Client: The surface my nanobody covers is a set of helices on UPF0342 protein LCA_0622 from Latilactobacillus sakei subsp. sakei, with a mix of hydrophobic, polar and charged side chains.

The target is: MTVNIYDDANQMATNLQTLPQFLGLQNAFAALKKDDIAFTMFKKFQTQQMTLQQKQMQGEELTDDEIQEIQELAQKIGDIDAIKNLMEQERQLSQLMDELNQIISKPIADIYQG

The starting nanobody is: QVQLVESGGALVQPGGSLRLSCAASGFIFGDTIDRWYRQAPGKEREWVAGIDSERNRTSYEDSVEGRFTISRDDARNTVYLQMNSLKPEDTAVYYCTKVVYLLGGIGKNEYWGQGTQVTVSS

Structure prediction before any mutation:
Amino acid sequence: MTVNIYDDANQMATNLQTLPQFLGLQNAFAALKKDDIAFTMFKKFQTQQMTLQQKQMQGEELTDDEIQEIQELAQKIGDIDAIKNLMEQERQLSQLMDELNQIISKPIADIYQG
Amino acid sequence: QVQLVESGGALVQPGGSLRLSCAASGFIFGDTIDRWYRQAPGKEREWVAGIDSERNRTSYEDSVEGRFTISRDDARNTVYLQMNSLKPEDTAVYYCTKVVYLLGGIGKNEYWGQGTQVTVSS
């Protein structure tokens, strides 16, 4: 038996880096990093987004101040072309990963069908 | 805490119409894709319709295209499914979902409602 599943996974990760979805995200992030103001706002939003998401997952209610703060920041970043493009590329790559997961999961699902 | 609640399911005769609502409560931040799924007794859950919040682009499963319309009212945080020309095979529990994409990665959150029963029979 010569199959090592982790070698296959590492090869997939290497091949992923050649795909348009990966390159598109890579290019979008590089472009964002060159805009110092936009990149600072992106990092602030990303940090706040993660903090509030964690509170919601733990069942905690968000305060009015927290909601207002993230809404104001979202409005500011929502018109920035570099961030809009990053979001689109992130969505496209996320959809690719969903498709790959479906392929990997199908043999497992088939066990329960037959 | 984010919750989705479907409503509008009912018993209706073939050829009738219903409008389902999916009201979101709690704070949702980020770009979203909203979808309706349905599950008939003894069958797998199947996708019915979807709408992308950023482009208001809609898409439909082939058997409902032309009969069902998905729409959004952002002011009310509510997604609708208008179902016309209903057939007995549309009988199912209908679920709404919301996928919220997170900025700065490929992460997403997926929320599901508890379902609303639609029954189409004479």

Consultant: The structures and binding effects here are computed, not measured, and may be mistaken. Each mutant is compared with the baseline, the best design so far. Substituted residues are the binder's, and the partners they touch are the target's.

Client: What does Arg55→Gly do? That CDR2 arginine forms a salt bridge with Glu88, close to the like charge of the target's Arg91.

Consultant: The mutant is predicted to bind worse. Glycine makes no lasting contact, and the binder's Asp52 also loses its salt bridge to Arg91. The arginine's attraction probably outweighs the nearby repulsion.

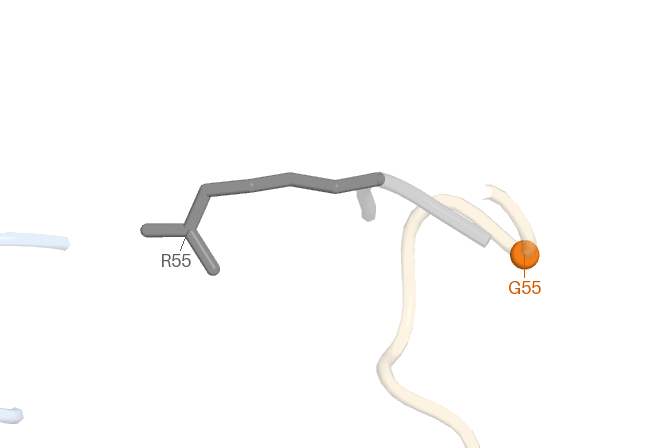
Arg55→Gly with the old binder overlaid on the new pose, old side chain gray and new residue orange; target residues, otherwise blue, are too distant to appear. These views use one predicted model apiece and draw its polar contacts as dashes; the text goes by what most predictions agree on, which may be fewer bonds.

Client: And Arg55→Gly together with Asp31→Asn? In CDR1, Asp31 rests against Met87 and pairs with Arg91.

Consultant: Predicted binding is about the same, so neither is kept. Neither new residue holds a contact, and the binder sits differently, which may mask the loss of the arginine.

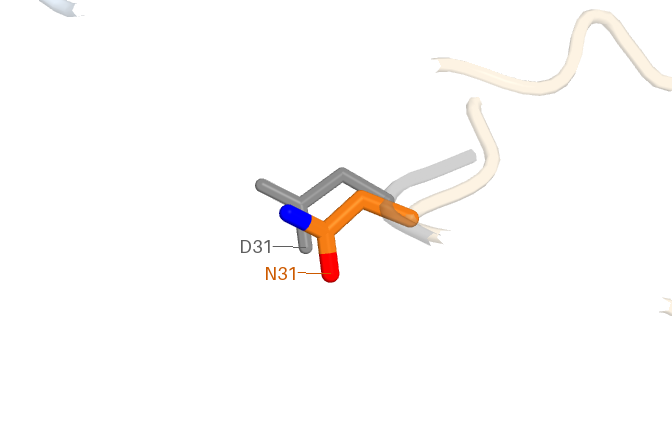
Asp31→Asn, with the old binder overlaid on the new pose and no target residue in range.

Client: In CDR3, the backbone of Gly105 hydrogen-bonds to Glu90. What about Gly105→Thr?

Consultant: This is predicted to bind better and becomes the baseline. The backbone bond remains, while the binder's Ile106 gains Glu90 and leaves Met97. Those contacts do not clearly explain the gain.

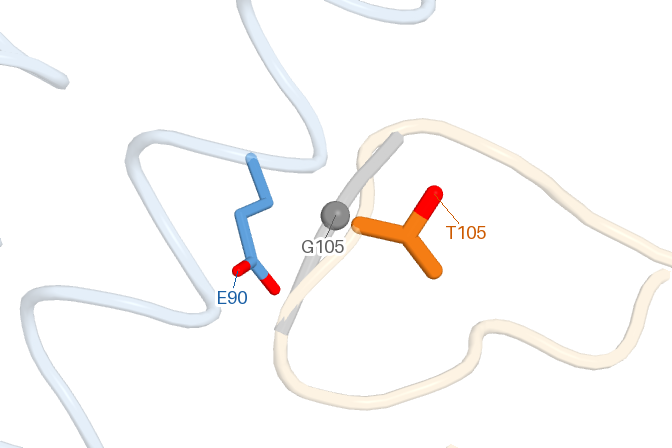
Gly105→Thr beside the target's Glu90.

Client: Suppose that threonine, with its bond to Glu90, undergoes Thr105→Tyr?

Consultant: The prediction hardly moves, and threonine stays. Tyrosine gives up the bond and lies against Gln46 and Met50, perhaps an even trade.

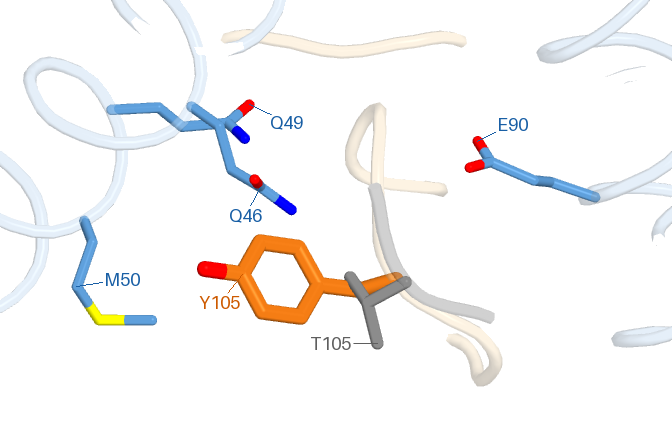
Thr105→Tyr with the target's Gln46, Gln49, Met50 and Glu90.

Client: How about Asp31→Asn with Glu54→Leu? Asp31 now touches Met87, and Glu54 in CDR2 only grazes Arg91.

Consultant: The pair is predicted to bind better, and both carry forward. Asn31 hydrogen-bonds to Arg91, while Leu54 settles against Met87, Glu88 and Arg91. Leucine plausibly suits the methionine and the hydrocarbon stems of the charged residues, though neither substitution can be credited alone.

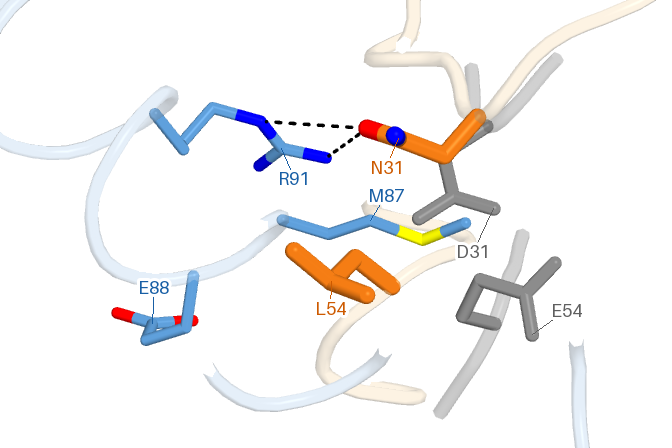
Glu54→Leu and Asp31→Asn with the target's Met87, Glu88 and Arg91.

Client: What of Phe27→Leu with Leu103→Lys? Phe27 touches Leu62, Ile67, Ile70 and Gln71, with a backbone bond to Gln56. Leu103 sits among Phe42, Phe45, Ile83, Leu86 and Met87, with a backbone bond to Gln49.

Consultant: That mutant is predicted to bind far worse, and it has no reliable pose. Putting a charge in a hydrophobic pocket is a likely cause, but losing the aromatic ring may contribute.

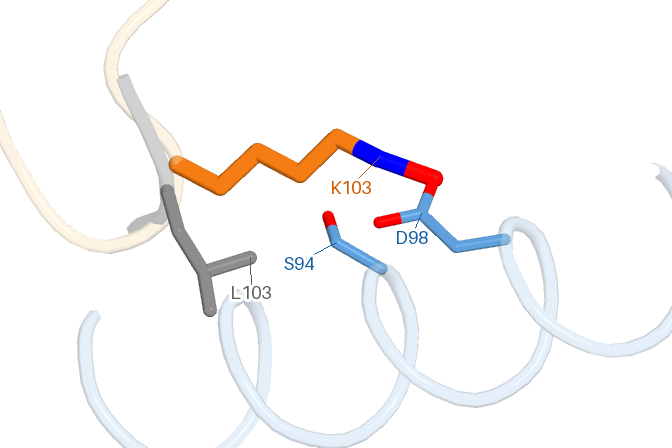
Leu103→Lys, with the old binder overlaid on the new pose, and the target's Ser94 and Asp98.

Client: What does Arg55→Gly do on this baseline, where the arginine still pairs with Glu88?

Consultant: Here it is predicted to bind far worse. The salt bridge disappears, and the binder's Phe27 and Phe29 shift partners. The neighbouring Leu54 apparently cannot stand in for that charge pair.

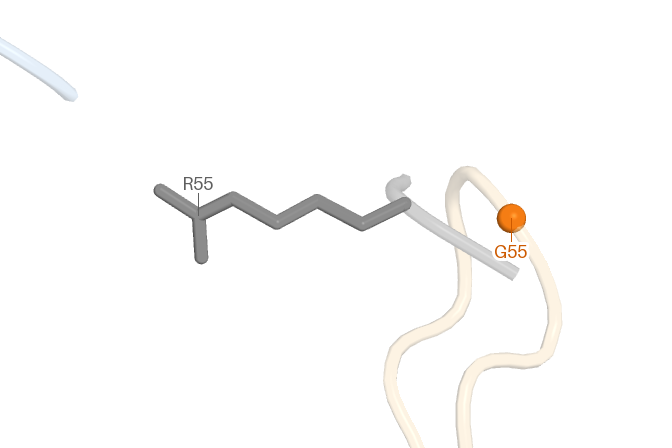
Arg55→Gly, with the old binder overlaid on the new pose and no target residue near enough to draw.

Client: Leu102 in CDR3 leans on Gln49. And with Leu102→Gln?

Consultant: It is predicted to bind slightly better and joins the baseline. Glutamine hydrogen-bonds to Gln53, so an amide may suit this polar edge. Losses elsewhere, including the backbone bond from the binder's Leu103 to Gln49, may limit the gain.

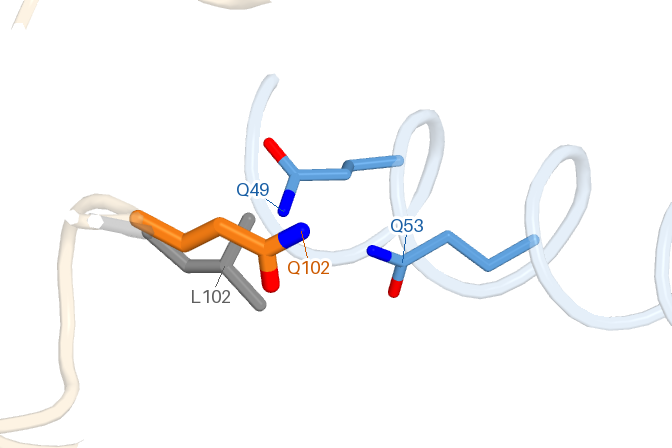
Leu102→Gln with the target's Gln49 and Gln53.

Client: Thr105 still bonds to Glu90 through its backbone. What happens on going back, Thr105→Gly?

Consultant: Predicted binding is essentially level, so threonine remains. Glycine makes the same bond, and threonine's earlier advantage seems to depend on the surrounding sequence.

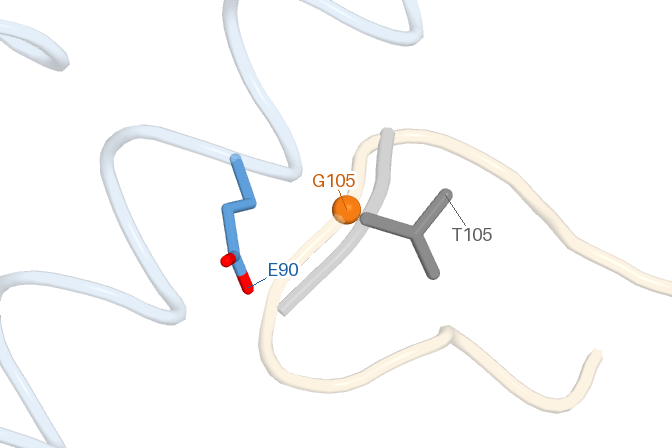
Thr105→Gly beside the target's Glu90.

Client: Consider Ile33→Asp with Gly104→Met. Ile33 touches Arg91, and the Gly104 backbone bonds to Glu90.

Consultant: Together they are predicted to bind far worse. Asp33 gains a salt bridge to Arg91, but the binder's Asn31 loses its contacts with Arg91 and Met87. Met104 keeps the backbone bond and presses against the target's Phe29, Phe42 and Gln46. Either competition for Arg91 or bulk in place of a flexible glycine could be responsible.

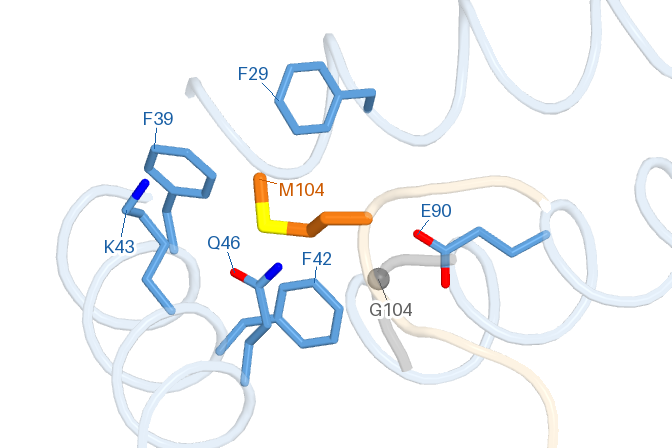
Gly104→Met with the target's Phe29, Phe39, Phe42, Lys43, Gln46 and Glu90.

Client: And Arg55→Ala with Leu103→Met? Arg55 pairs with Glu88, and Leu103 now contacts Phe42, Phe45, Ile83 and Leu86.

Consultant: This combination is predicted to bind worse. Ala55 has no stable partner, while Met103 keeps both phenylalanines and otherwise meets Ile77 and Met87. The missing salt bridge is a reasonable suspect, though the altered pocket fit may matter too.

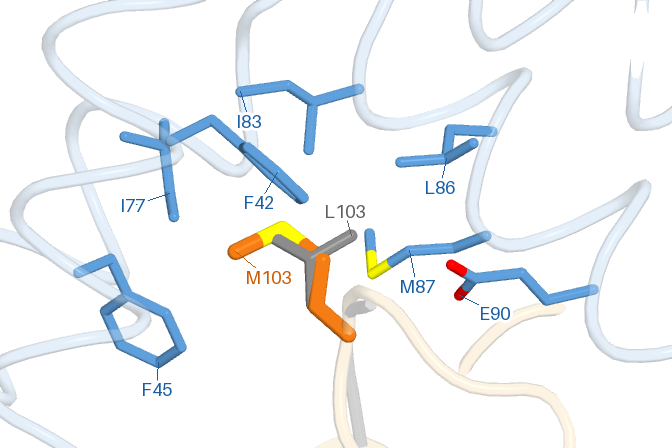
Leu103→Met among target residues including Phe42, Phe45, Ile77 and Met87.

Client: Tyr101 in CDR3 lies against Arg91. How does Tyr101→Trp fare?

Consultant: No real change is predicted, and tyrosine stays. Tryptophan keeps that contact and adds a hydrogen bond to Ser94. Either ring seems able to cover the arginine.

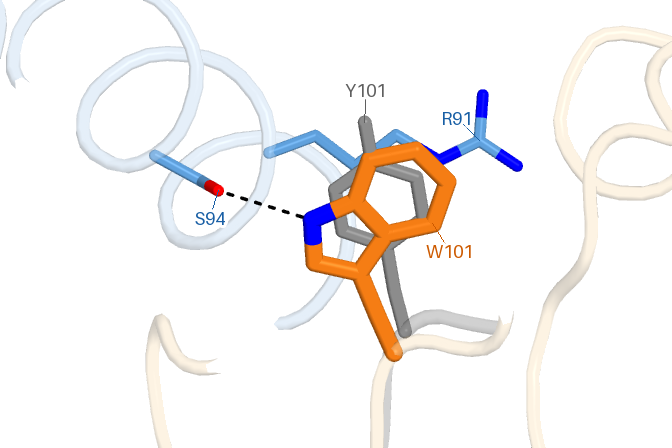
Tyr101→Trp with the target's Arg91 and Ser94.

Client: What about Thr105→Asn, at the backbone contact with Glu90?

Consultant: It is predicted to bind about as well and is not adopted. Asparagine preserves the bond, as expected of a contact made by the main chain.

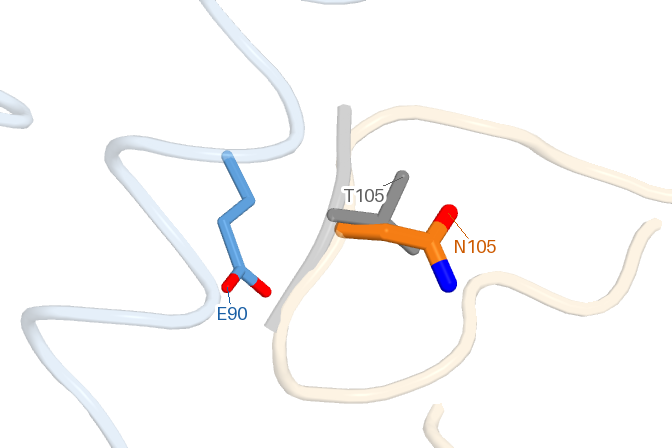
Thr105→Asn beside the target's Glu90.

Client: Take Leu54→Glu with Ile106→Lys. Leu54 covers Met87, Glu88 and Arg91. Ile106 touches Glu90, Leu93 and Ser94, with a backbone bond to that serine.

Consultant: The mutant is predicted to bind worse. The pose changes, leaving Glu54 without a steady partner and Lys106 against Gln75, its backbone bonded to Gln71. Replacing hydrophobic contacts with charges probably hurts, but the two effects cannot be separated.

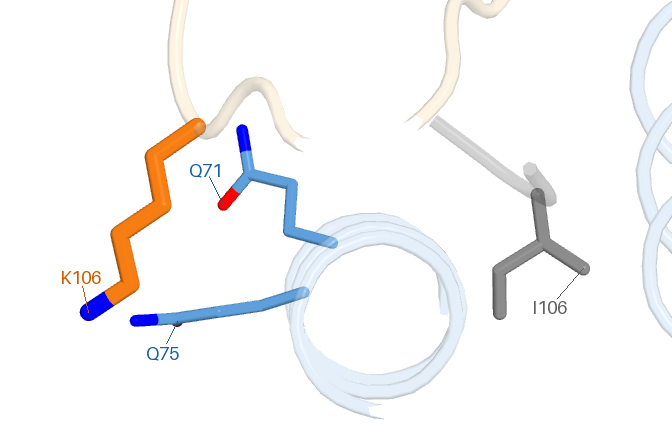
Ile106→Lys, with the old binder overlaid on the new pose, and the target's Gln71 and Gln75.

Client: The binder's Phe29 nestles against Phe45, Ala74 and Met87. What does Phe29→Tyr do?

Consultant: Predicted binding is much the same, so phenylalanine stays. Tyrosine still reaches Phe45 and Ala74, suggesting that the ring does the work.

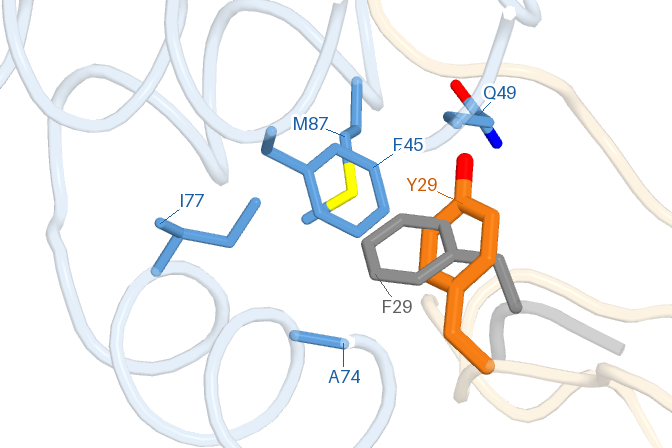
Phe29→Tyr with the target's Phe45, Gln49, Ala74, Ile77 and Met87.

Client: And Asn31→Glu with Arg55→Ser? Asn31 touches Met87 and bonds to Arg91, while Arg55 pairs with Glu88.

Consultant: These are predicted to bind worse. Glu31 keeps only Met87, and Ser55 makes no lasting contact. Two polar links are gone, and either loss could account for it.

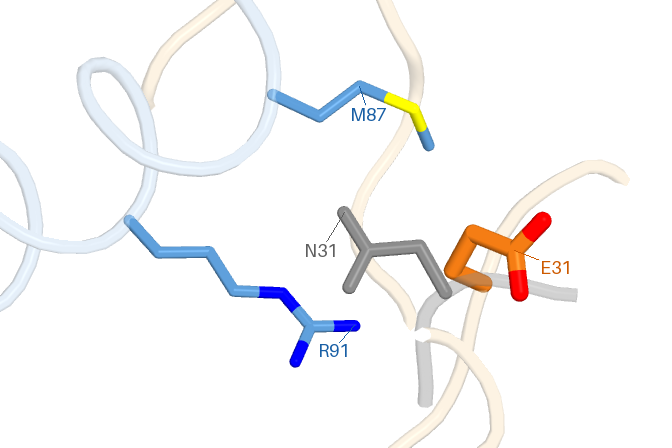
Asn31→Glu with the target's Met87 and Arg91.

Client: What if Phe29→Tyr comes with Ile33→Val? The ring starts on Phe45, Ala74 and Met87, and the isoleucine on Arg91.

Consultant: The prediction is roughly a tie, and the baseline holds. Tyr29 touches Phe45, Gln49 and Ile70, hydrogen-bonding to Gln53 and the Gln49 backbone, while the shorter Val33 scarcely reaches Arg91. Gains and losses may cancel.

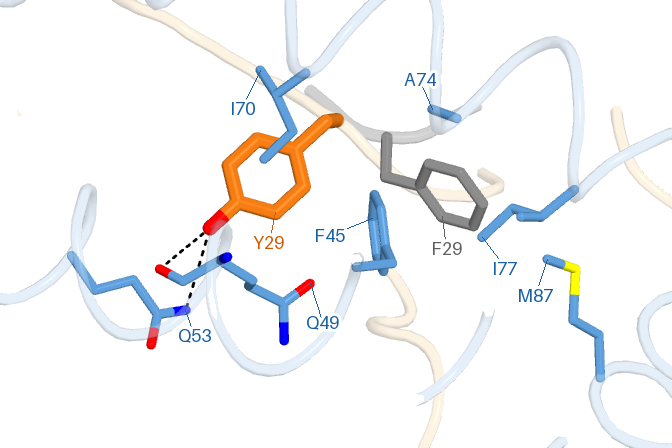
Phe29→Tyr among target residues including Phe45, Gln49, Gln53 and Ile70.

Client: How about Leu103→Arg, where leucine meets Phe42, Phe45, Ile83 and Leu86?

Consultant: It is predicted to bind far worse, and no dependable pose emerges. As a lone substitution, it supports the inference that this pocket cannot accommodate a long, positively charged side chain.

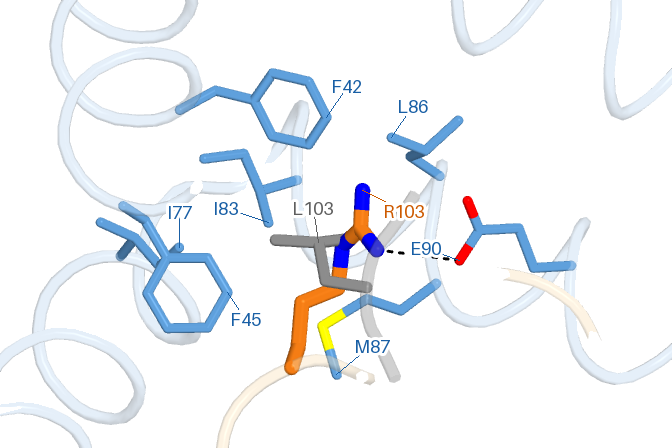
Leu103→Arg with target residues including Phe42, Phe45, Ile83 and Leu86.

Client: Phe27 now rests on Ile70 and Gln71. What about Phe27→Trp?

Consultant: Predicted binding is comparable, so phenylalanine is retained. Tryptophan moves onto Leu52, Gln53, Gln56 and Leu62, with a hydrogen bond to Gln56. This region seems to offer a ring more than one resting place.

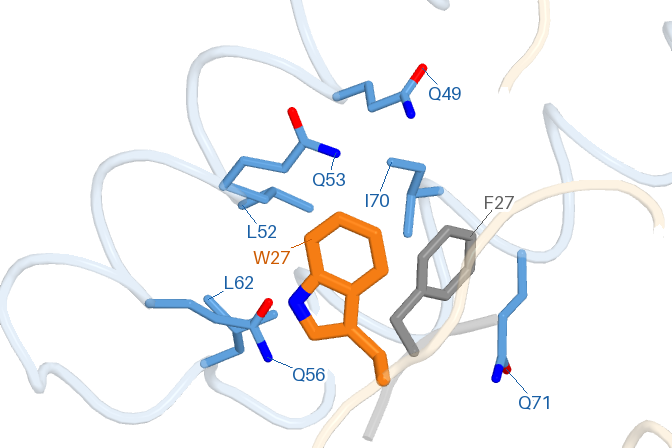
Phe27→Trp with target residues including Leu52, Gln53, Gln56 and Leu62.

Client: Which design comes out best overall?

Consultant: The one carrying Asp31→Asn, Glu54→Leu, Leu102→Gln and Gly105→Thr. It is predicted to bind far better than the start, with moderate confidence in the modelled interface.

Its sequence is: QVQLVESGGALVQPGGSLRLSCAASGFIFGNTIDRWYRQAPGKEREWVAGIDSLRNRTSYEDSVEGRFTISRDDARNTVYLQMNSLKPEDTAVYYCTKVVYQLGTIGKNEYWGQGTQVTVSS

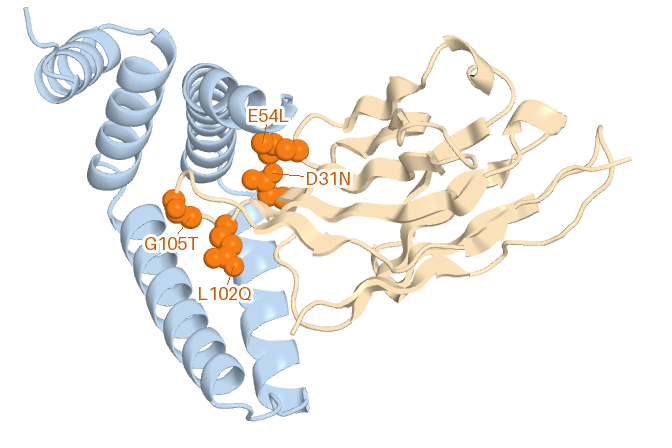
The final complex, target pale blue and binder pale orange, with side chains that differ from the start as orange spheres.

Client: So what does this target want from a binder?

Consultant: The predictions favor leucine at binder position 103, in the pocket formed by the target's Phe42, Phe45, Ile83 and Leu86. Around it they favor hydrophobic side chains at binder positions 54 and 106, Arg55 to pair with Glu88, and a neutral amide at 31 to meet Arg91, although the evidence for 31, 54 and 106 comes from paired substitutions. Glutamine at 102 adds a little.

Binder positions 27, 29 and 101 each accept another aromatic ring, and 105 tolerates several residues. The predictions argue most strongly against positive charge at 103 and against removing Arg55. They also disfavor charges at 54 and 106 together, and aspartate at 33 combined with methionine at 104. An extra hydrogen bond or salt bridge does not by itself mean better predicted binding.